# Nanobody substitutions against a glutathione S-transferase

The target is a glutathione S-transferase from Pseudomonadota: MSTPTTPILFYYAPNACSLAAHIVLRETGLDFEPVRIDLATRRTEGGEDYAAIHAKGYVPALVLEDGRLLSENTALLDWLSQRTAPLRPTGDWARTRQLELLSFLSTQLHKPFVRLFFEEDAAQRRALVEELGGRFDWLTRQLGASQYLLDDRYGVADALLYVLLRWAMMLELPLAPALRAHGARIEARPASRAALAREGLEPVWAG

The starting nanobody, numbered sequentially along the chain: QVQLVESGGGLVQPGRSLRLSCAASGYLAKINPMAWYRQAPGKQRELVASITVKGKADYADSVKGRFTISRDNGKNTVYLQMNSLKPEDTAVYYCNVMGFPYWGQGTQVTVSS

Modelled complex:
């Protein structure tokens, strides 16, 4: 009989930025167990107190097979990119460029989106939408004619951008055709569809 | 942070109808499922109906066929049409962004002769 192994535990909340790490986990083929967090109660779907697992209480978080906790979406995505050859950047410079992209997406798009979700003042919401628009315009130029953000090859930054584009689509924010095509391309991947289904989320691109 | 304002409750006779509205502020509600819950005196809050962003609705068995949830994403508003009301529907009705700890003050629905 084979001895059971402890899988990687992946803590997420539906439709949060943790969806990027969820998609990437499925792209790696690693053995992992997704554990939903109810942000209203701060409990896992099994009823455990999430603060006892991760004191900061944010998602995503991984508990590795040896019990080590890894948090922060950018760090998780970088760590995951090293788990399989298809996701691994080719060489040190490409990995540095990946970190540059992840940092930009996290600080310049993800954080303003979070502010937008909770902003009650209409003028401030319009200013945030305009801010996001400028950063999406910059990304459109960086993408150019390529299908993916780095070396025209699917990577972890594309998964994070997809989550941000998904939010933009749901809020009906303006997006250039190249970004809409990028979002559709990432959503159509089997790993993306499996992650959406597991989180109970509807795709935003038809078909 | 998220403001939810319920309205449309009242005192009605059995068999009559009411339409509840919930106006949400901010953009969190636009990208998440919305739900109506109710709480009768001395009872726990219970899920009545939910609706996804794309409009897929789900209902508690006790209201299926009588209640209809809908949403207007342009107005950031969710509705509950309540037909054929019964005394057991008497409760405070709350809307909620599902999975988040944001609740309004609720609107009272009283069904009595």
């Amino acid at each position: 009989m084979s001895t059971p192994t402890t899988p990687i535990l992946f803590y997420y909340a539906p439709n949060a930025c943790s969806l990027a790490a969820h998609i990437v986990l499925r792209e790696t083929g690693l053995d992992f167990e997704p554990v939903r967090i109810d942000l209203a109660t701060r409990r896992t779907e099994g009823g455990e107190d999430y603060a006892a697992i991760h004191a900061k209480g944010y998602v995503p978080a991984l508990v590795l097979e040896d019990g080590r906790l890894l948090s922060e979406n950018t760090a998780l995505l970088d760590w995951l990119s090293q788990r399989t050859a298809p996701l691994r950047p080719t060489g040190d410079w490409a990995r540095t460029r990946q970190l540059e992209l992840l940092s930009f997406l996290s600080t310049q798009l993800h954080k303003p989106f979070v502010r937008l979700f909770f902003e009650e003042d209409a003028a401030q919401r319009r200013a945030l939408v305009e801010e996001l628009g400028g950063r999406f315009d910059w990304l459109t130029r960086q993408l150019g004619a390529s299908q993916y953000l780095l070396d025209d090859r699917y990577g972890v930054a594309d998964a994070l951008l997809y989550v941000l584009l998904r939010w933009a689509m749901m809020l009906e924010l303006p997006l250039a055709p190249a970004l809409r095509a990028h979002g559709a391309r990432i959503e159509a991947r089997p790993a993306s569809r499996a992650a959406l289904a597991r989180e109970g989320l509807e795709p935003v691109w038809a078909g | 942070q998220v403001q939810l304002v319920e309205s449309g409750g009242g005192l009605v006779q059995p068999g009559r109808s009411l339409r509840l509205s919930c106006a949400a502020s901010g953009y969190l509600a636009k990208i998440n499922p919305m739900a109506w819950y109710r709480q009768a005196p001395g009872k726990q809050r219970e899920l009545v109906a939910s609706i996804t962003v794309k409009g897929k609705a789900d209902y508690a068995d006790s209201v299926k066929g009588r209640f209809t949830i809908s949403r207007d994403n342009g107005k950031n508003t969710v509705y509950l049409q309540m037909n054929s009301l019964k005394p057991e529907d008497t409760a405070v009705y709350y809307c909620n962004v599902m999975g988040f700890p944001y609740w309004g003050q609720g609107t009272q629905v009283t069904v009595s002769s």

All structures and outcomes here are computed predictions, with no experimental check.

## Y27W and P101T

The modelled interface deteriorates sharply with Y27W and P101T. The binder's Tyr27 (CDR1) normally contacts target Leu116, Phe117, Arg125 and Leu171, while its Pro101 (CDR3) rests on target Ala40. The variant has no reliable pose. Tryptophan may be too bulky, or losing proline may loosen CDR3.

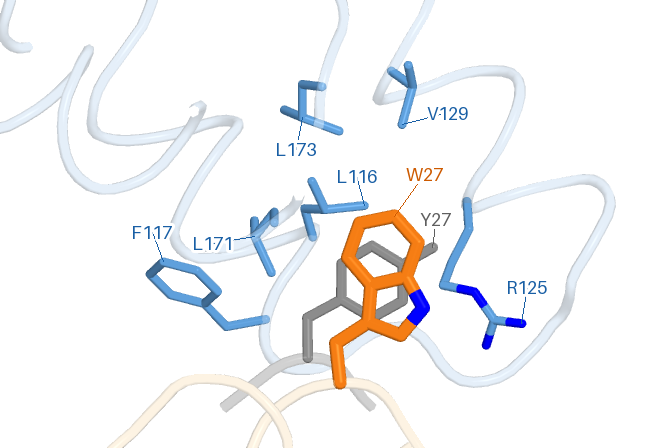
Y27W beside target Leu116, Phe117, Arg125 and Leu171, with the old side chain gray, the new one orange and target residues blue. In every panel, a dashed line is a polar contact in that particular model; only those that persist from model to model count as bonds in the text.

## Y27F, K30R and N32I

Combining Y27F, K30R and N32I in CDR1 underperforms in silico. The substitutions remove Tyr27's hydroxyl, enlarge the residue lying against target Leu171 and make the one grazing target Asn15 hydrophobic. No dependable pose emerges to show which matters.

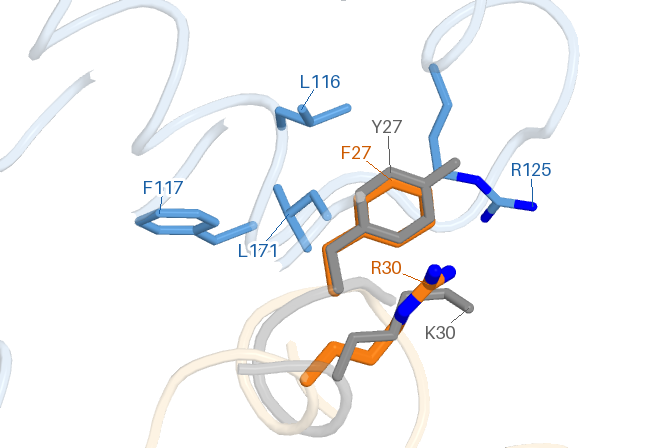
Y27F and K30R near target Leu116, Phe117, Arg125 and Leu171.

## L28I, P101A and Y102L

Together, L28I, P101A and Y102L are predicted to be damaging. The binder's Leu28 (CDR1) and Tyr102 (CDR3) both lean on target Phe118 in the starting design. Losing the aromatic ring or the rigid proline could explain the uncertain placement that results.

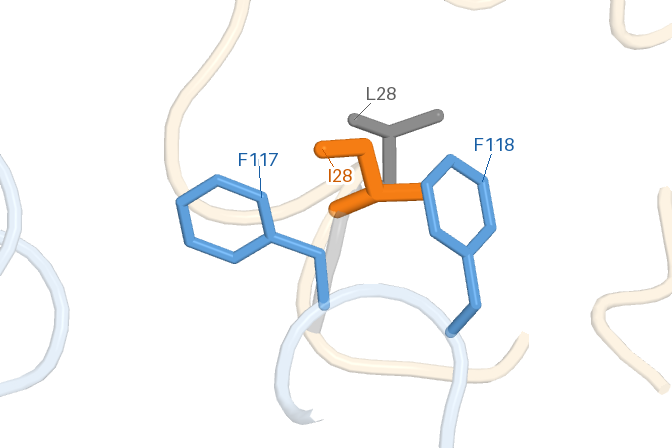
L28I beside target Phe117 and Phe118.

## N32M

On its own, N32M is predicted to be tolerated, scarcely changing the outcome. The binder's Asn32 only brushes target Asn15, and methionine adds just a faint touch on target Pro14. The starting design remains the running best.

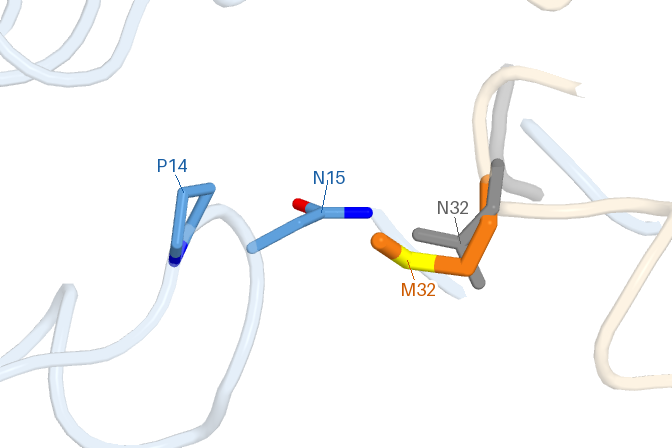
N32M near target Pro14 and Asn15.

## L28I, K54N and K56R

The modelled interface improves with L28I, K54N and K56R, and all three carry forward. Ile28 preserves leucine's backbone hydrogen bond to target Phe117 and its packing against target Phe117 and Phe118. In CDR2, Asn54 stays against target Glu202 but loses lysine's bond to the target Pro203 backbone, while Arg56 gains one to the target Gly200 backbone.

Elsewhere, binder Ser25, Asn32 and Tyr37 gain hydrogen bonds to target Glu120, Asn15 and Asp38 respectively, while binder Thr52, Val53 and Gly99 lose contacts. No single substitution can take the credit.

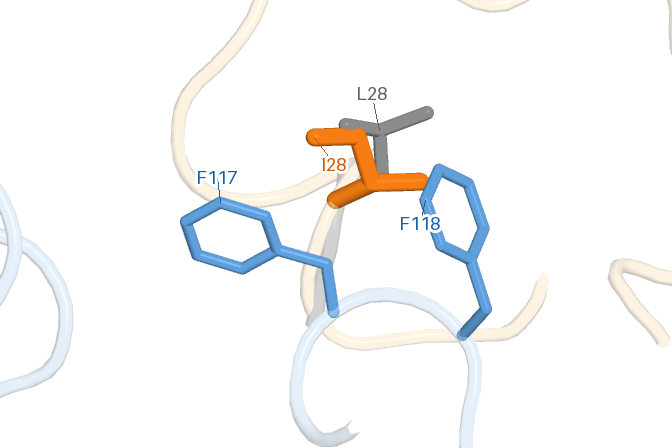
L28I against target Phe117 and Phe118.

## I28M, I31N and N54H

The variant carrying I28M, I31N and N54H underperforms the running best in silico. The nanobody docks differently: Met28 leaves the target's phenylalanines for target Met170, and Asn31 and His54 hydrogen-bond to target Glu202. Binder Ile31 previously nestled among target Phe117, Trp167, Met170 and Leu171, and the new polar contacts probably cannot replace that hydrophobic burial.

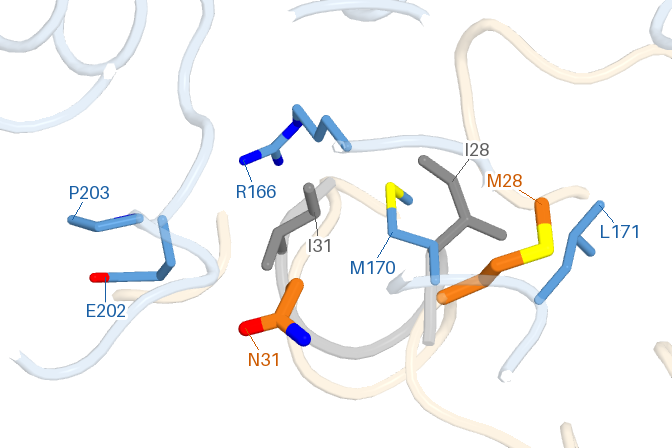
I31N and I28M near target Arg166, Met170, Leu171 and Glu202, with the old binder laid onto the new pose.

## I31H, F100S and Y102V

I31H with F100S and Y102V is predicted to be severely damaging. It puts a polar ring into the target's hydrophobic patch and removes two CDR3 aromatics from target Phe118. Any of these could account for the lack of a credible pose.

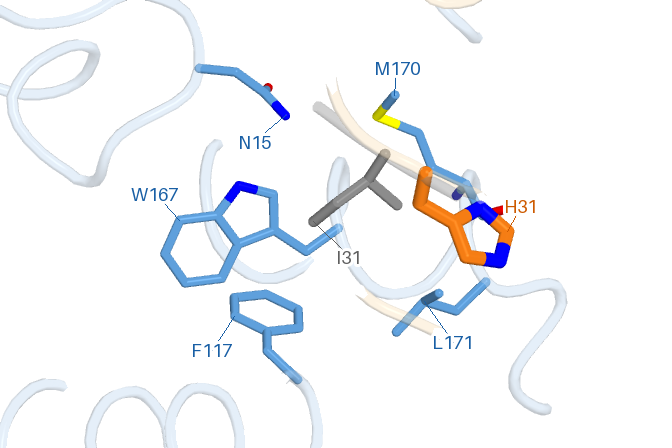
I31H laid onto the earlier pose, near target Phe117, Trp167, Met170 and Leu171.

## I31V

With I31V alone, the modelled interface deteriorates. Valine keeps the backbone hydrogen bond to target Asn15 and most of the packing, but no longer reaches target Trp167. Isoleucine's extra carbon apparently helps fill the site.

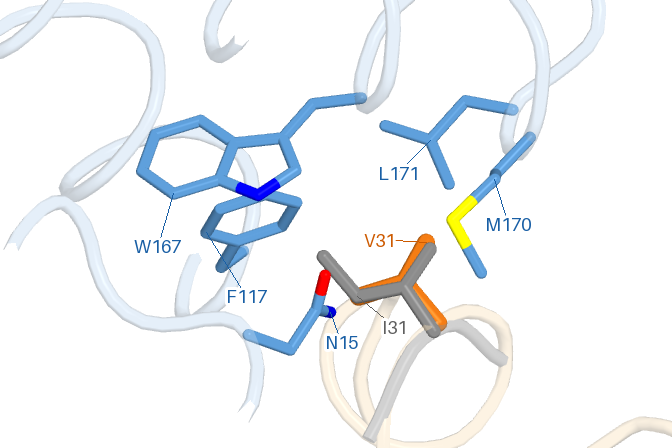
I31V among target Asn15, Phe117, Trp167, Met170 and Leu171.

## N32M and G99E

The pair N32M and G99E outperforms in silico and becomes the running best. Met32 replaces a hydrogen bond to target Asn15 with packing, and Glu99 (CDR3) lies against target Leu39, which glycine hardly reached. Binder Val53 regains target Met170 and binder Asn96 meets target Ala40, although binder Tyr102 leaves target Phe118. N32M's earlier neutrality hints that position 99 matters, but the background has since changed.

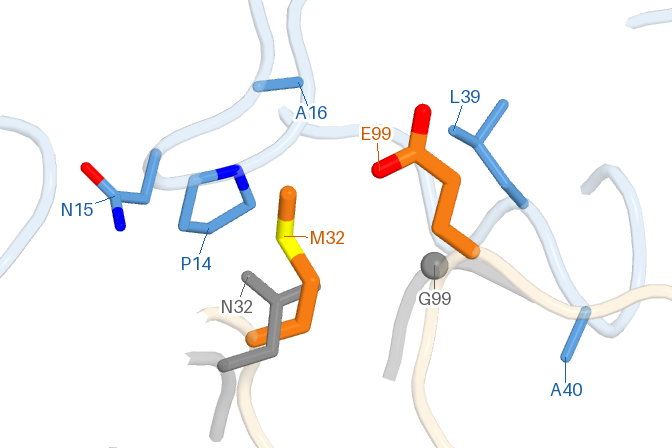
N32M and G99E near target Pro14, Asn15, Ala16, Leu39 and Ala40.

## I31Q

The single substitution I31Q underperforms badly in silico, leaving no trustworthy pose. Glutamine is long enough to reach the target's hydrophobic patch, but burying its amide there is probably costly. Together with I31V, this suggests that both shape and nonpolar character count.

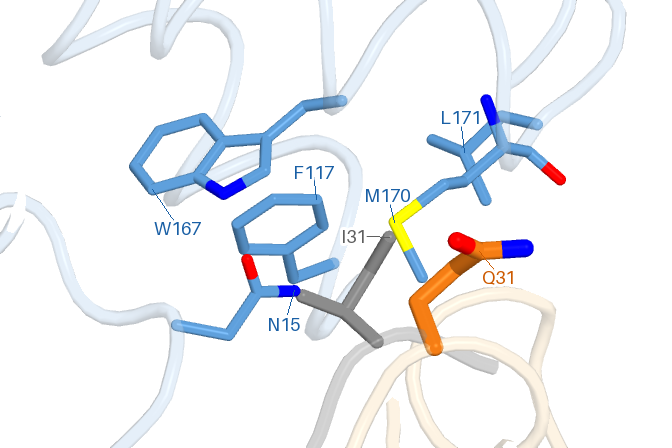
I31Q laid onto the earlier pose, near target Phe117, Trp167, Met170 and Leu171.

## R56M and N96D

The modelled interface deteriorates greatly under R56M and N96D. Binder Arg56 previously lay against target Gly200, and binder Asn96 against target Ala40; now the nanobody cannot be placed with confidence. Both substitutions make it more negative, which may be unfavorable near target Glu199, Glu202 and Asp38.

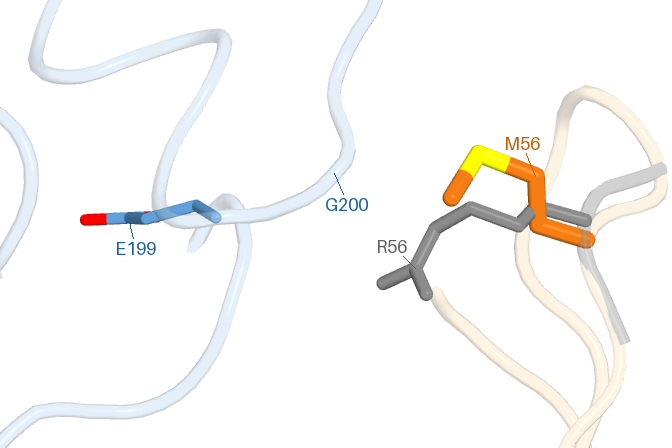
R56M near target Glu199 and Gly200.

## E99T

E99T is predicted to be advantageous and joins the running best. Threonine only skims target Leu39, Ala40 and Phe118, and backbone hydrogen bonds from binder Val2 and Met98 disappear, so the contacts do not explain the gain. Removing a charge from nonpolar surroundings may help.

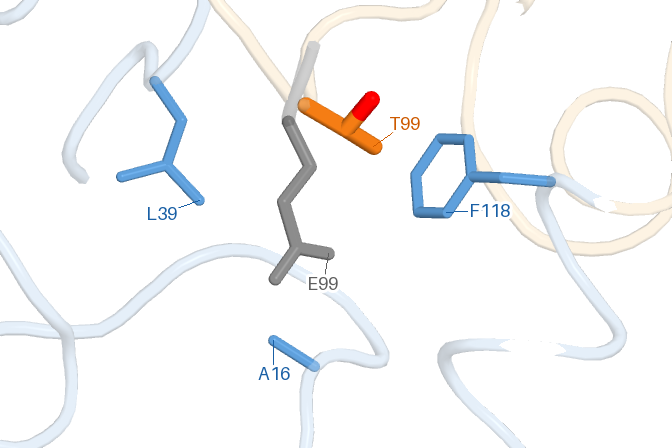
E99T near target Ala16, Leu39 and Phe118.

## G26K and M98W

Adding G26K and M98W underperforms in silico. In CDR3, Trp98 extends methionine's contact with target Asp38 to target Pro14 and Arg36, and forms backbone bonds with target Leu39 and Ala40. In CDR1, however, Lys26 brings a positive charge close to target Arg125, and binder Tyr27 loses its backbone bond to target Phe117. Repulsion or lost glycine flexibility may outweigh the added packing.

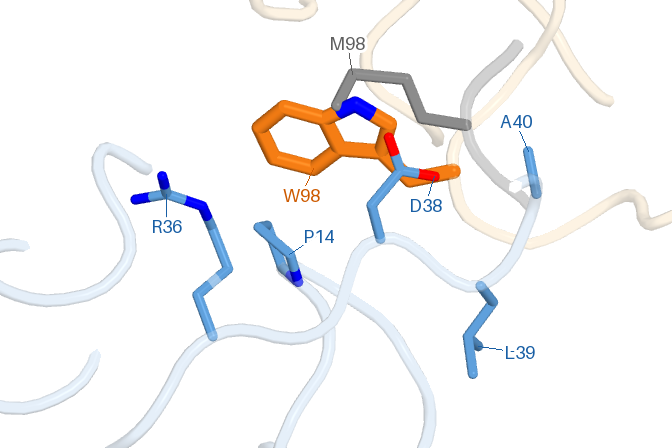
M98W near target Pro14, Arg36, Asp38, Leu39 and Ala40.

## P33Y and S50M

With P33Y and S50M, the modelled interface improves, and both are kept. Neither original residue makes a lasting target contact. Tyr33 (CDR1) now rests on target Pro14 and hydrogen-bonds to target Asp38 and the Leu39 backbone, a good match for a ring with a polar tip. Met50 (CDR2) lies along target Arg36, which also gains a salt bridge with binder Asp58. Binder Phe100 leaves target Phe118, but the new contacts plausibly more than compensate.

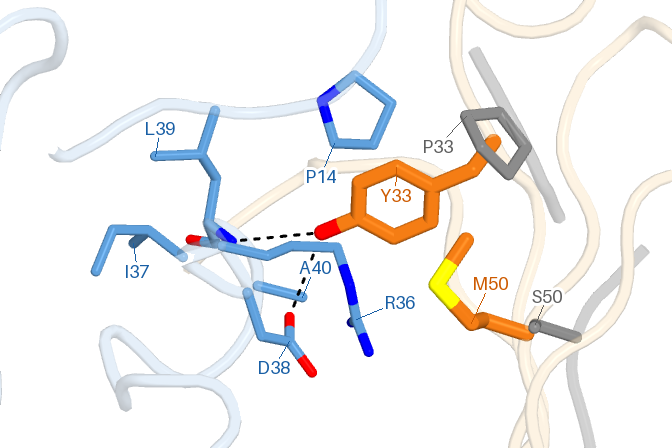
P33Y and S50M near target Pro14, Arg36, Asp38 and Leu39.

## M50S and V53S

M50S and V53S together are predicted to be damaging. Ser50 gives up target Arg36, Ser53 hardly reaches target Met170, and binder Thr52 and Asn54 lose hydrogen bonds to the target backbone. The small polar side chains probably leave CDR2 less well supported.

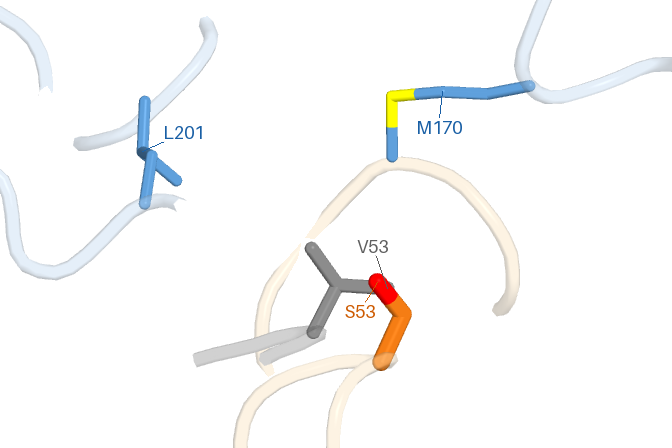
V53S near target Met170 and Leu201.

## What the target wants from a binder

The overall best design carries L28I, N32M, P33Y, S50M, K54N, K56R and G99T. It far outperforms the start in silico and has a confidently predicted interface: QVQLVESGGGLVQPGRSLRLSCAASGYIAKIMYMAWYRQAPGKQRELVAMITVNGRADYADSVKGRFTISRDNGKNTVYLQMNSLKPEDTAVYYCNVMTFPYWGQGTQVTVSS

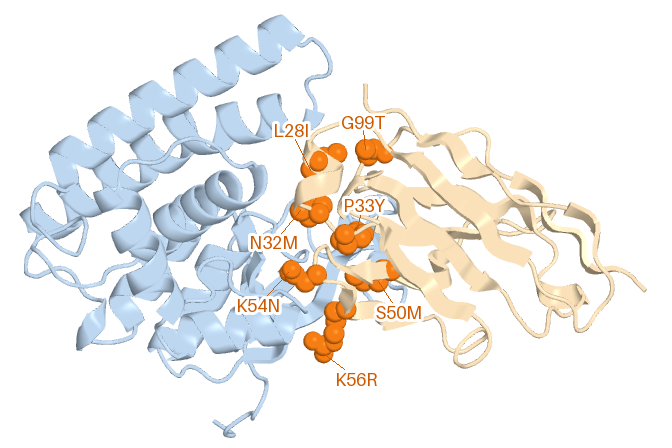
The final complex, with the target pale blue, the binder pale orange and side chains that differ from the start as orange spheres.

The predictions favor a hydrophobic CDR1 anchor. Binder Ile31 has the clearest support, fitting among target Phe117, Trp167, Met170 and Leu171 better than valine or glutamine. Beside it, Tyr27 and an aliphatic residue at 28 pack around target Phe117 and hydrogen-bond to its backbone.

The favored design surrounds this anchor with Tyr33 reaching target Asp38, nonpolar Met32, Met50 and Val53, and Asp58 pairing with target Arg36. Its polar Thr52, Asn54 and Arg56 bond to the target backbone between Ala197 and Glu202. At binder position 99, threonine is preferred to glutamate.

Above all, the predictions argue against a smaller or polar residue at binder position 31. Evidence from combined substitutions also cautions against replacing Tyr27, removing CDR3's proline or aromatics, shrinking positions 50 and 53, making 56 and 96 more negative, or placing a positive charge beside target Arg125.